Fitting a minibinder to a family 8 glycosyl transferase

The surface covered here, on a family 8 glycosyl transferase from Pseudomonadota, is a helix bearing leucines, a valine and a tryptophan, bordered by loops with charged side chains and exposed backbone. A 65-residue minibinder lies across it on its first two helices. Every structure and outcome below is computed, and none has been measured.

Target sequence: MDSQNVRRICVLRSGGEYTPAHVQWLAGRVDLLQWLVGKESKLHCLSDVKVRGVPHIPLRHGWPGWWAKMELFRPDLEGDLLYLDLDTVVRGDLQPLIDAAGGRTTMLSDFYWPERPASGLMYIAERDKARVWEAWCRDPAGHMRRRGGRGTLGDQGFLGRVLGDDVQRWQDVAPGQVVSYKAHCRQGVPAGARVVCFHGQPRPWAARDSSRNNWIPPLC

Starting binder: MSRALKMLLQAIADLADSGPSLEDQKNTLDNLDKKMDEKPEWSVHIVEALSKTGIDHSRLYARLQ

Predicted structure:
Amino acid sequence: MDSQNVRRICVLRSGGEYTPAHVQWLAGRVDLLQWLVGKESKLHCLSDVKVRGVPHIPLRHGWPGWWAKMELFRPDLEGDLLYLDLDTVVRGDLQPLIDAAGGRTTMLSDFYWPERPASGLMYIAERDKARVWEAWCRDPAGHMRRRGGRGTLGDQGFLGRVLGDDVQRWQDVAPGQVVSYKAHCRQGVPAGARVVCFHGQPRPWAARDSSRNNWIPPLC
Amino acid sequence: MSRALKMLLQAIADLADSGPSLEDQKNTLDNLDKKMDEKPEWSVHIVEALSKTGIDHSRLYARLQ
């Protein structure tokens, strides 16, 4: 695919909660929805292990857990990216979100603290990669040791500090299309939603056990 | 019912709920038409899934006659 060179991408650091099966679950869903509308793009996985049926980009650093996402900003990963967390339920073609981003880095507004950006779904413009990568590489261990206090914990706290609180938000440019399981899906998925973010617990495969959640594809 | 078929039927329903353009609807029907050629045994299930959507699938329904 050549959606004007925007790669769909997820990240897997093996040995933790997520496995190649979780990558296949997400990729199969993304790829199938795009195939239905006549597209041939495939989700790529930035990972320390190969995942059968999923284009592989090797991780080059040992940053653990969610910190592996920082490699999305590597200079050698050329082009704009659309990043999805592995626990994302995709319900439609992603191109309308890519179009809505308009070539600008786009993050979530945190579903509980809307002034703060969140990193569960990101359009990453190539022009912003160097700034983020350089800030990160000055002291990765220091950034990883940062505890709570004034800022958001984890990678999204770091990204918010570098990119600023005025970074473009999915909720502004694609209203109704990116929703929260916990905040918006009590009575089923809102019409028009393309992406459901699970941010924290429960995970999609755990939430599926409820009769209200038949819309969540099974992991196996 | 196979896992592959279940995944396809779920994807049809979800796509329809996402507000697809007329072009996306046409492409979807074209691809499902091809799938019905490859997997004739899926045809009834595909048409049934489409019948629960707002997509005009009359062309594919006619293939069941």
């Amino acid at each position: 695919m050549d959606s004007q060179n925007v790669r769909r991408i997820c990240v897997l650091r093996s040995g933790g909660e997520y496995t190649p099966a979780h990558v296949q679950w997400l990729a199969g869903r993304v790829d199938l929805l795009q195939w239905l509308v006549g597209k041939e793009s495939k989700l790529h996985c930035l990972s320390d292990v190969k995942v059968r049926g999923v284009p592989h980009i090797p991780l080059r650093h040992g940053w653990p857990g969610w910190w592996a996402k920082m490699e999305l900003f590597r200079p050698d990963l050329e082009g704009d990216l659309l990043y999805l967390d592995l626990d994302t339920v995709v319900r439609g073609d992603l191109q309308p979100l890519i179009d809505a981003a308009g070539g600008r880095t786009t993050m979530l507004s945190d579903f509980y603290w809307p002034e703060r950006p969140a990193s569960g779904l990101m359009y990453i413009a190539e022009r912003d990669k160097a700034r983020v990568w350089e800030a990160w590489c000055r002291d990765p261990a220091g950034h990883m040791r940062r505890r709570g206090g004034r800022g958001t914990l984890g990678d999204q706290g770091f990204l918010g500090r570098v990119l600023g609180d005025d970074v473009q938000r999915w909720q502004d440019v694609a209203p109704g299309q990116v929703v929260s399981y916990k905040a918006h899906c009590r009575q089923g998925v809102p019409a028009g939603a393309r992406v459901v973010c699970f941010h924290g617990q429960p995970r999609p495969w755990a939430a599926r056990d409820s009769s209200r959640n038949n819309w969540i594809p099974p992991l196996c | 019912m196979s896992r592959a078929l279940k995944m396809l039927l779920q994807a049809i329903a979800d796509l329809a709920d996402s507000g697809p353009s007329l072009e996306d609807q046409k492409n979807t029907l074209d691809n499902l038409d091809k799938k019905m050629d490859e997997k004739p045994e899926w045809s009834v299930h595909i048409v049934e899934a489409l019948s629960k959507t707002g997509i005009d699938h009359s062309r594919l329904y006619a293939r069941l006659q």

Each mutant is built on the best design so far, the incumbent, and ranked against it by predicted binding.

Q: What does L15I do in the binder's first helix?

A: It ranks about level, so the start remains the incumbent. Binder Leu15 rests on the target's Leu36 and Val37, and isoleucine also reaches Leu33. Meanwhile binder Asp17 loses a backbone hydrogen bond to target Gly192, so gains and losses may cancel.

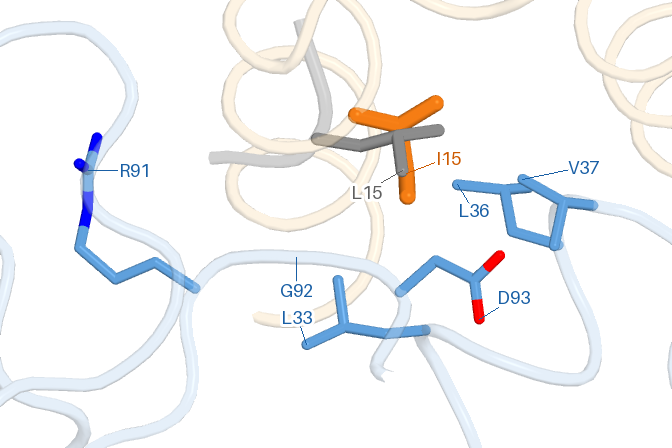
L15I near target Leu33, Leu36 and Val37, with the old side chain gray, the new one orange and target residues blue. Throughout, dashed lines are the polar contacts of just the one model drawn; the text follows the consensus of the predictions, so the two can differ.

Q: How about L15M at the same spot?

A: The ranking hardly moves, and the edit is dropped. Methionine keeps target Leu36, gives up Val37 and makes a backbone hydrogen bond with Arg91. The position seems to accept several hydrophobic shapes.

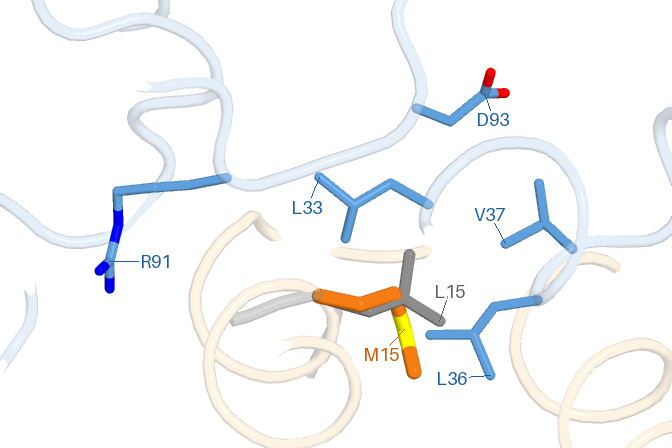
L15M beside target Leu36, Val37 and Arg91.

Q: What happens with Q10K, also in the first helix?

A: This mutant ranks lower. Binder Gln10 only grazes the target. Lysine bonds to the backbone of target Asn214 and touches Pro217, but brings a positive charge near Arg208. Repulsion plausibly outweighs the new contacts.

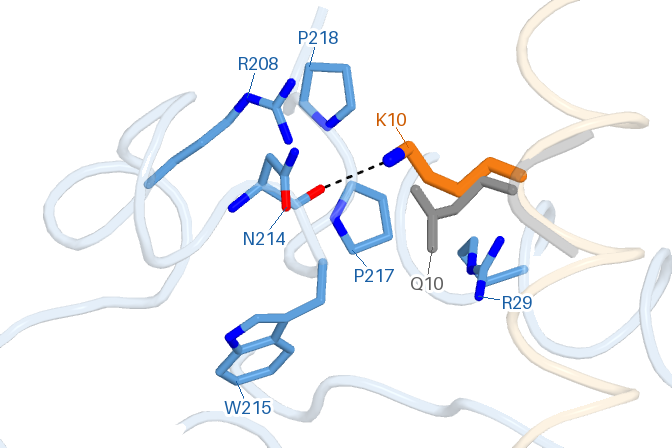
Q10K with target Arg208, Asn214 and Pro217.

Q: How does R3I/A11S/D14I/L32I fare?

A: It ranks far lower. Binder Ser11 gains a hydrogen bond to target Arg29, but replacing Asp14 removes salt bridges to Arg29 and Arg91, and binder Asp17 loses its own bridge to Arg91. Binder Ile3 drops the bond to target Cys220, and Ile32 scarcely reaches target Leu36. The lost charge pairing is a likely cause, though no edit is isolated.

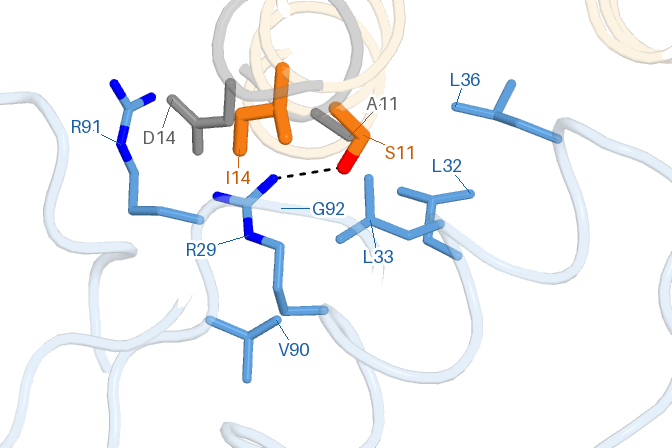
D14I and A11S near target Arg29, Leu32 and Arg91.

Q: What about N27G, in the second helix?

A: The mutant ranks below the incumbent. Binder Asn27 leans on target Val37 and hydrogen bonds to its backbone. Glycine does neither, and binder Asn31 also loses its bond to target Leu36. Glycine may additionally loosen the helix.

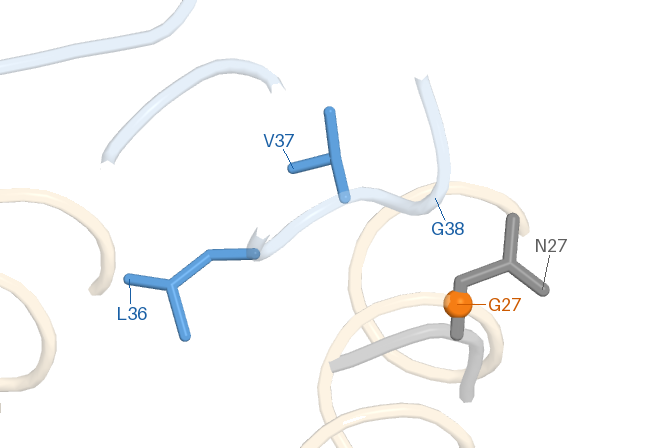
N27G opposite target Leu36, Val37 and Gly38.

Q: Where does Q10G/D17N/S18R/G19N land?

A: Much lower. Neutral Asn17 on the binder loses the salt bridge to target Arg91 and the backbone bond with Gly192. Binder Arg18 bonds to the backbone of target Gly192 and Ala193, but sits near the like charge of Arg194. Positions 10 and 19 make little contact before or after. Removing an acid and adding a base probably suits this arginine-rich patch poorly.

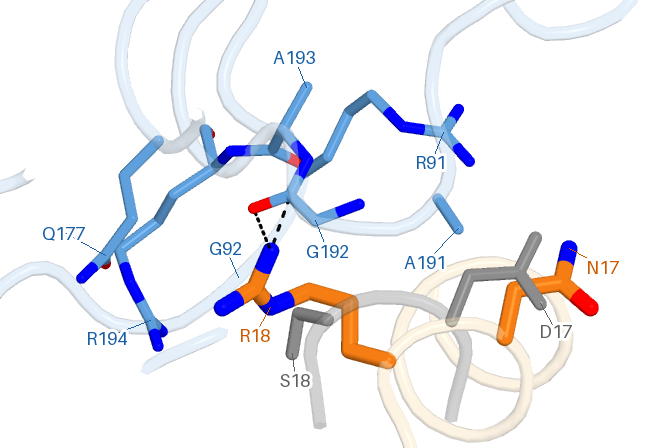
S18R and D17N by target Arg91, Gly192, Ala193 and Arg194.

Q: And S18Q/N27V/T28L/N31L?

A: This one ranks far lower. Binder positions 27, 28 and 31 still touch the target's Trp35 to Val37 stretch, but their hydrogen bonds to its backbone disappear. Binder Gln18 bonds to target Ala193 instead of Arg194. Covering exposed backbone with only nonpolar groups may be the cost, though the edits cannot be separated.

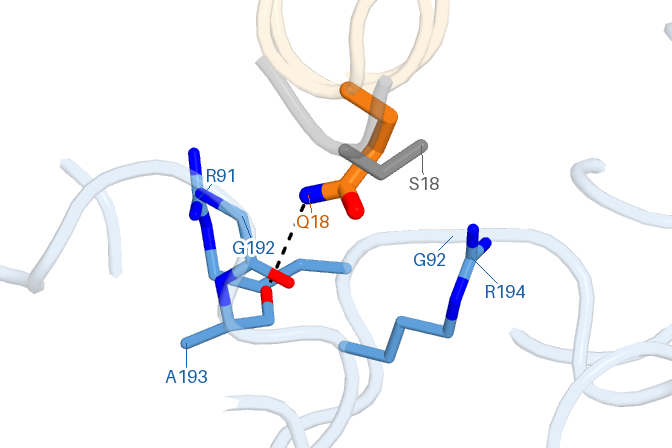
S18Q near target Ala193 and Arg194.

Q: What does N31T do on its own?

A: It ranks higher and becomes the incumbent. Binder Asn31 bonded to the backbone of target Trp35 and Leu36 while touching Trp35. Threonine keeps the Leu36 bond and packs against both side chains, although binder Asn27 loses its bond to target Val37. A hydroxyl paired with a methyl seems to suit a spot that mixes backbone with greasy surface.

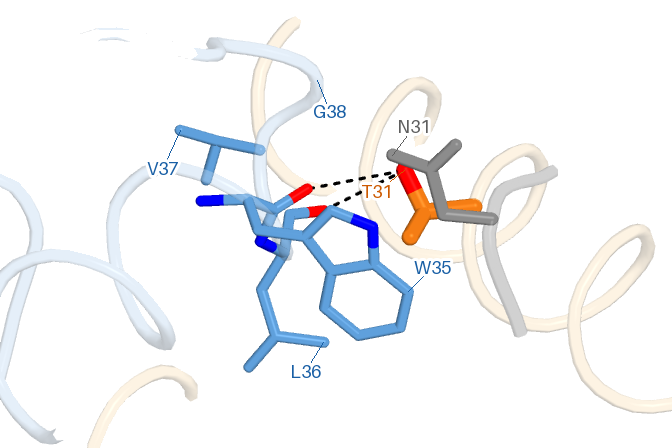
N31T against target Trp35 and Leu36.

Q: How does L15I/D24N/T28I/Y61K compare?

A: It ranks higher, and all four edits join N31T in the new incumbent. Binder Asp24 sat near the like charge of target Asp93, whereas asparagine hydrogen bonds to it. Binder Ile28 trades threonine's bond to the target backbone for packing on both Leu36 and Val37, and binder Asn27 regains its Val37 bond.

Binder Ile15 keeps target Leu33 and Leu36 but leaves Val37, and position 61 stays off the interface. Since L15I alone made little difference earlier, positions 24 and 28 are the likelier contributors, but neither edit is tested alone.

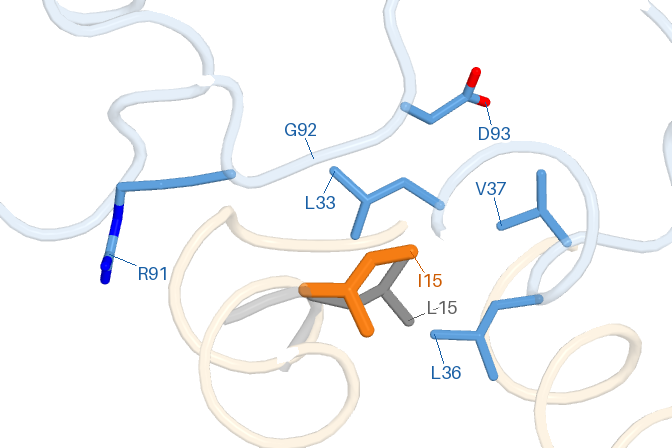
L15I among target Leu33, Leu36, Val37 and Arg91.

Q: What comes of R3D/L8Y/I12L/T31H?

A: The mutant ranks far below the incumbent. Binder His31 touches target Trp35 but loses threonine's backbone bonds and its packing on Leu36. Binder Asp3 lets go of the target, Tyr8 spreads onto target Leu32, and Leu12 stays marginal. Binder Ile15 also slips off target Leu36, suggesting that the larger rings disturb the fit there.

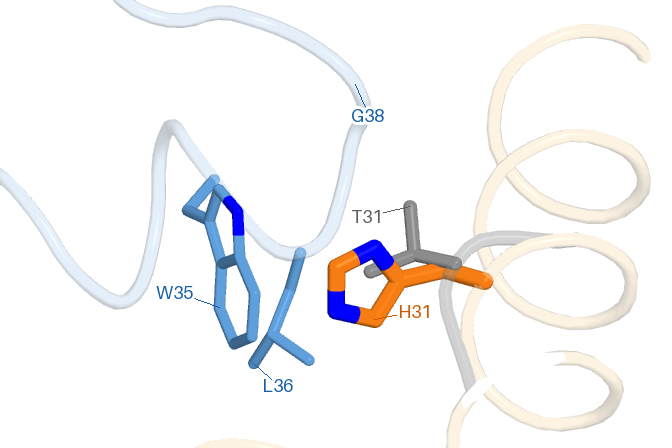
T31H beside target Trp35 and Leu36.

Q: What does Q10E do?

A: It ranks about the same and is not kept. Glutamate only brushes target Arg29 and Pro218, forming no salt bridge. Unlike lysine, it brings no repulsion with Arg208, but it gains nothing evident either.

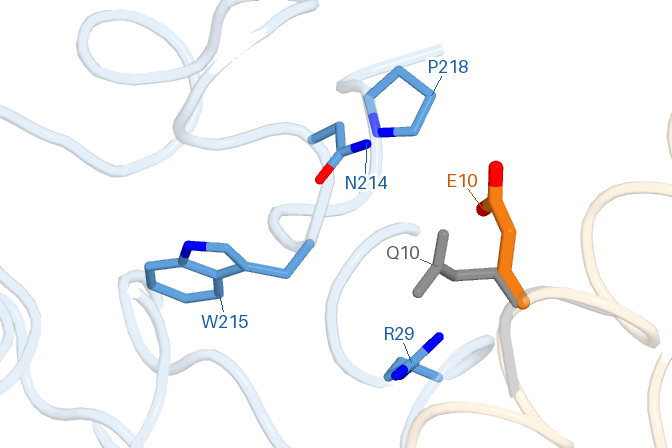
Q10E near target Arg29 and Pro218.

Q: How does A11L/D17L/S18K/I28Y turn out?

A: It ranks much lower. The complex cannot be modelled reliably, so the new contacts are unknown. The edits remove binder Asp17, a partner of target Arg91, add a positive charge near Arg194, and enlarge residues facing target Leu32 and Leu36. Any of these could contribute.

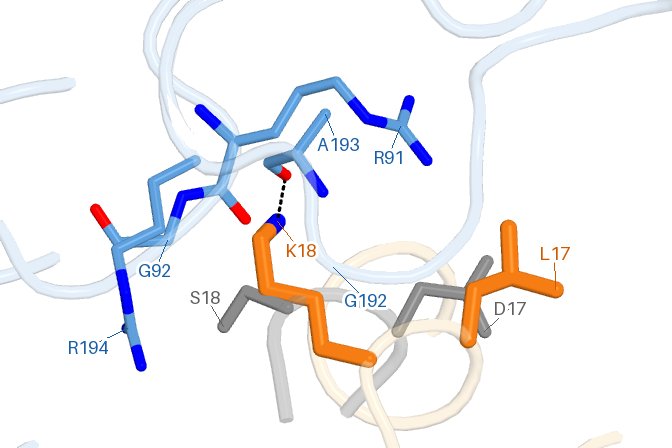
S18K and D17L with target Arg91, Gly192 and Arg194.

Q: What about M7F/D14F/I28F/L32A?

A: It ranks far lower, with no trustworthy placement on the target. Phenylalanine cannot reproduce binder Asp14's salt bridges, while the edits at binder positions 28 and 32 reshape the surface that met target Leu36. Binder Met7 had little contact to lose. The individual effects remain unresolved.

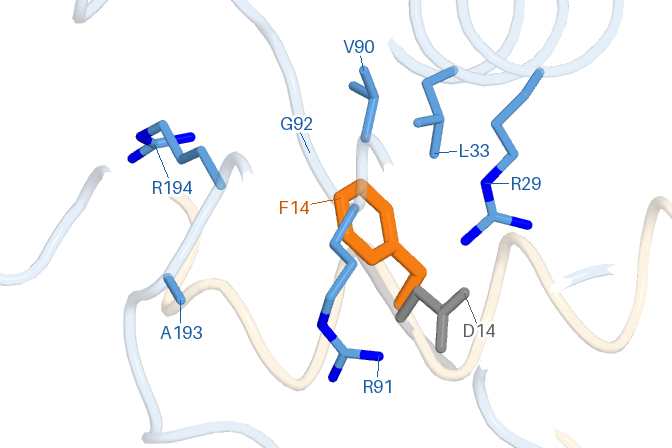
D14F, laid onto the earlier design's pose, near target Arg29 and Arg91.

Q: What happens with R3G, near the binder's N-terminus?

A: The rank is essentially unchanged, and the incumbent stays. Binder Arg3 hydrogen bonds to the backbone of target Cys220, while glycine makes no lasting contact. This peripheral bond apparently contributes little.

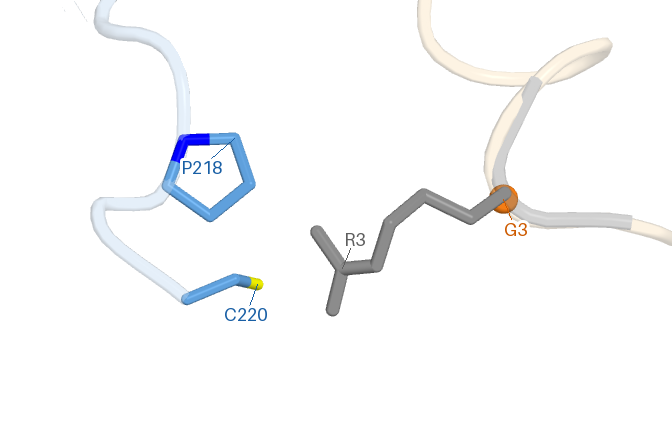
R3G near target Pro218 and Cys220.

Q: How does N24Y fare?

A: It ranks lower. Tyrosine still touches target Val37 and bonds to Asp93, and adds packing on Asp93 and Pro96. Binder Thr31 loses its bond to the Trp35 backbone, perhaps through a small shift, but the contacts do not clearly explain the drop.

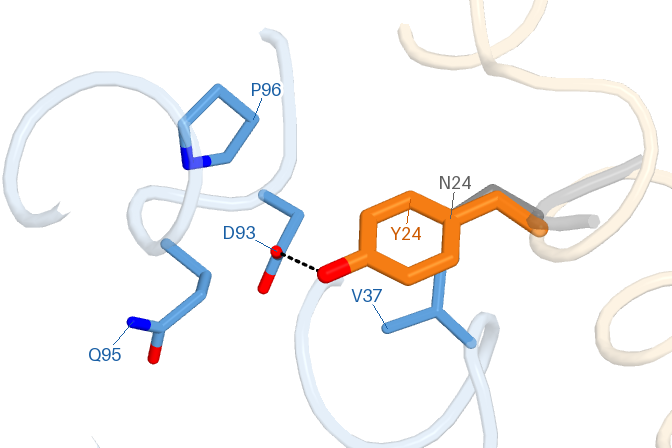
N24Y with target Val37, Asp93 and Pro96.

The best design overall is L15I/D24N/T28I/N31T/Y61K. It ranks far higher than the start, and its interface is predicted with confidence.

Final binder: MSRALKMLLQAIADIADSGPSLENQKNILDTLDKKMDEKPEWSVHIVEALSKTGIDHSRLKARLQ

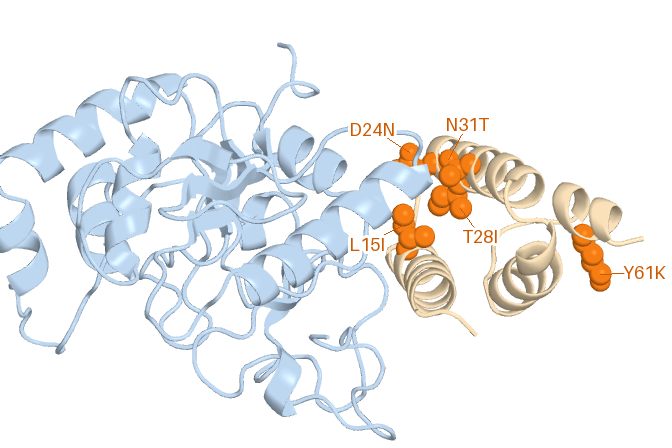
The final complex, with the target pale blue, the binder pale orange and side chains that differ from the start as orange spheres.

The predictions favor a hydrophobic centre with well-matched polar edges. Binder Leu8, Ile15, Ile28 and Leu32 gather around target Leu36, with Ala11 on target Leu32 and Lys35 on target Trp35. Binder Asn27 and Thr31 combine packing with hydrogen bonds to the target's Trp35 to Val37 backbone, and Asn24 offers a compact, neutral partner for target Asp93. The binder's acids at 14 and 17 meet target Arg91, with Asp14 also reaching Arg29. Every mutant lacking either ranks far lower, though always alongside other edits.

Binder Arg3 looks dispensable, and position 15 is tolerant among the hydrophobic residues tried. The predictions argue against lysine at binder position 10, glycine at 27 and tyrosine at 24. On weaker evidence from combined edits, they also disfavor positive charge at 18, aromatic rings at 28 or 31, and making 27, 28 and 31 all nonpolar.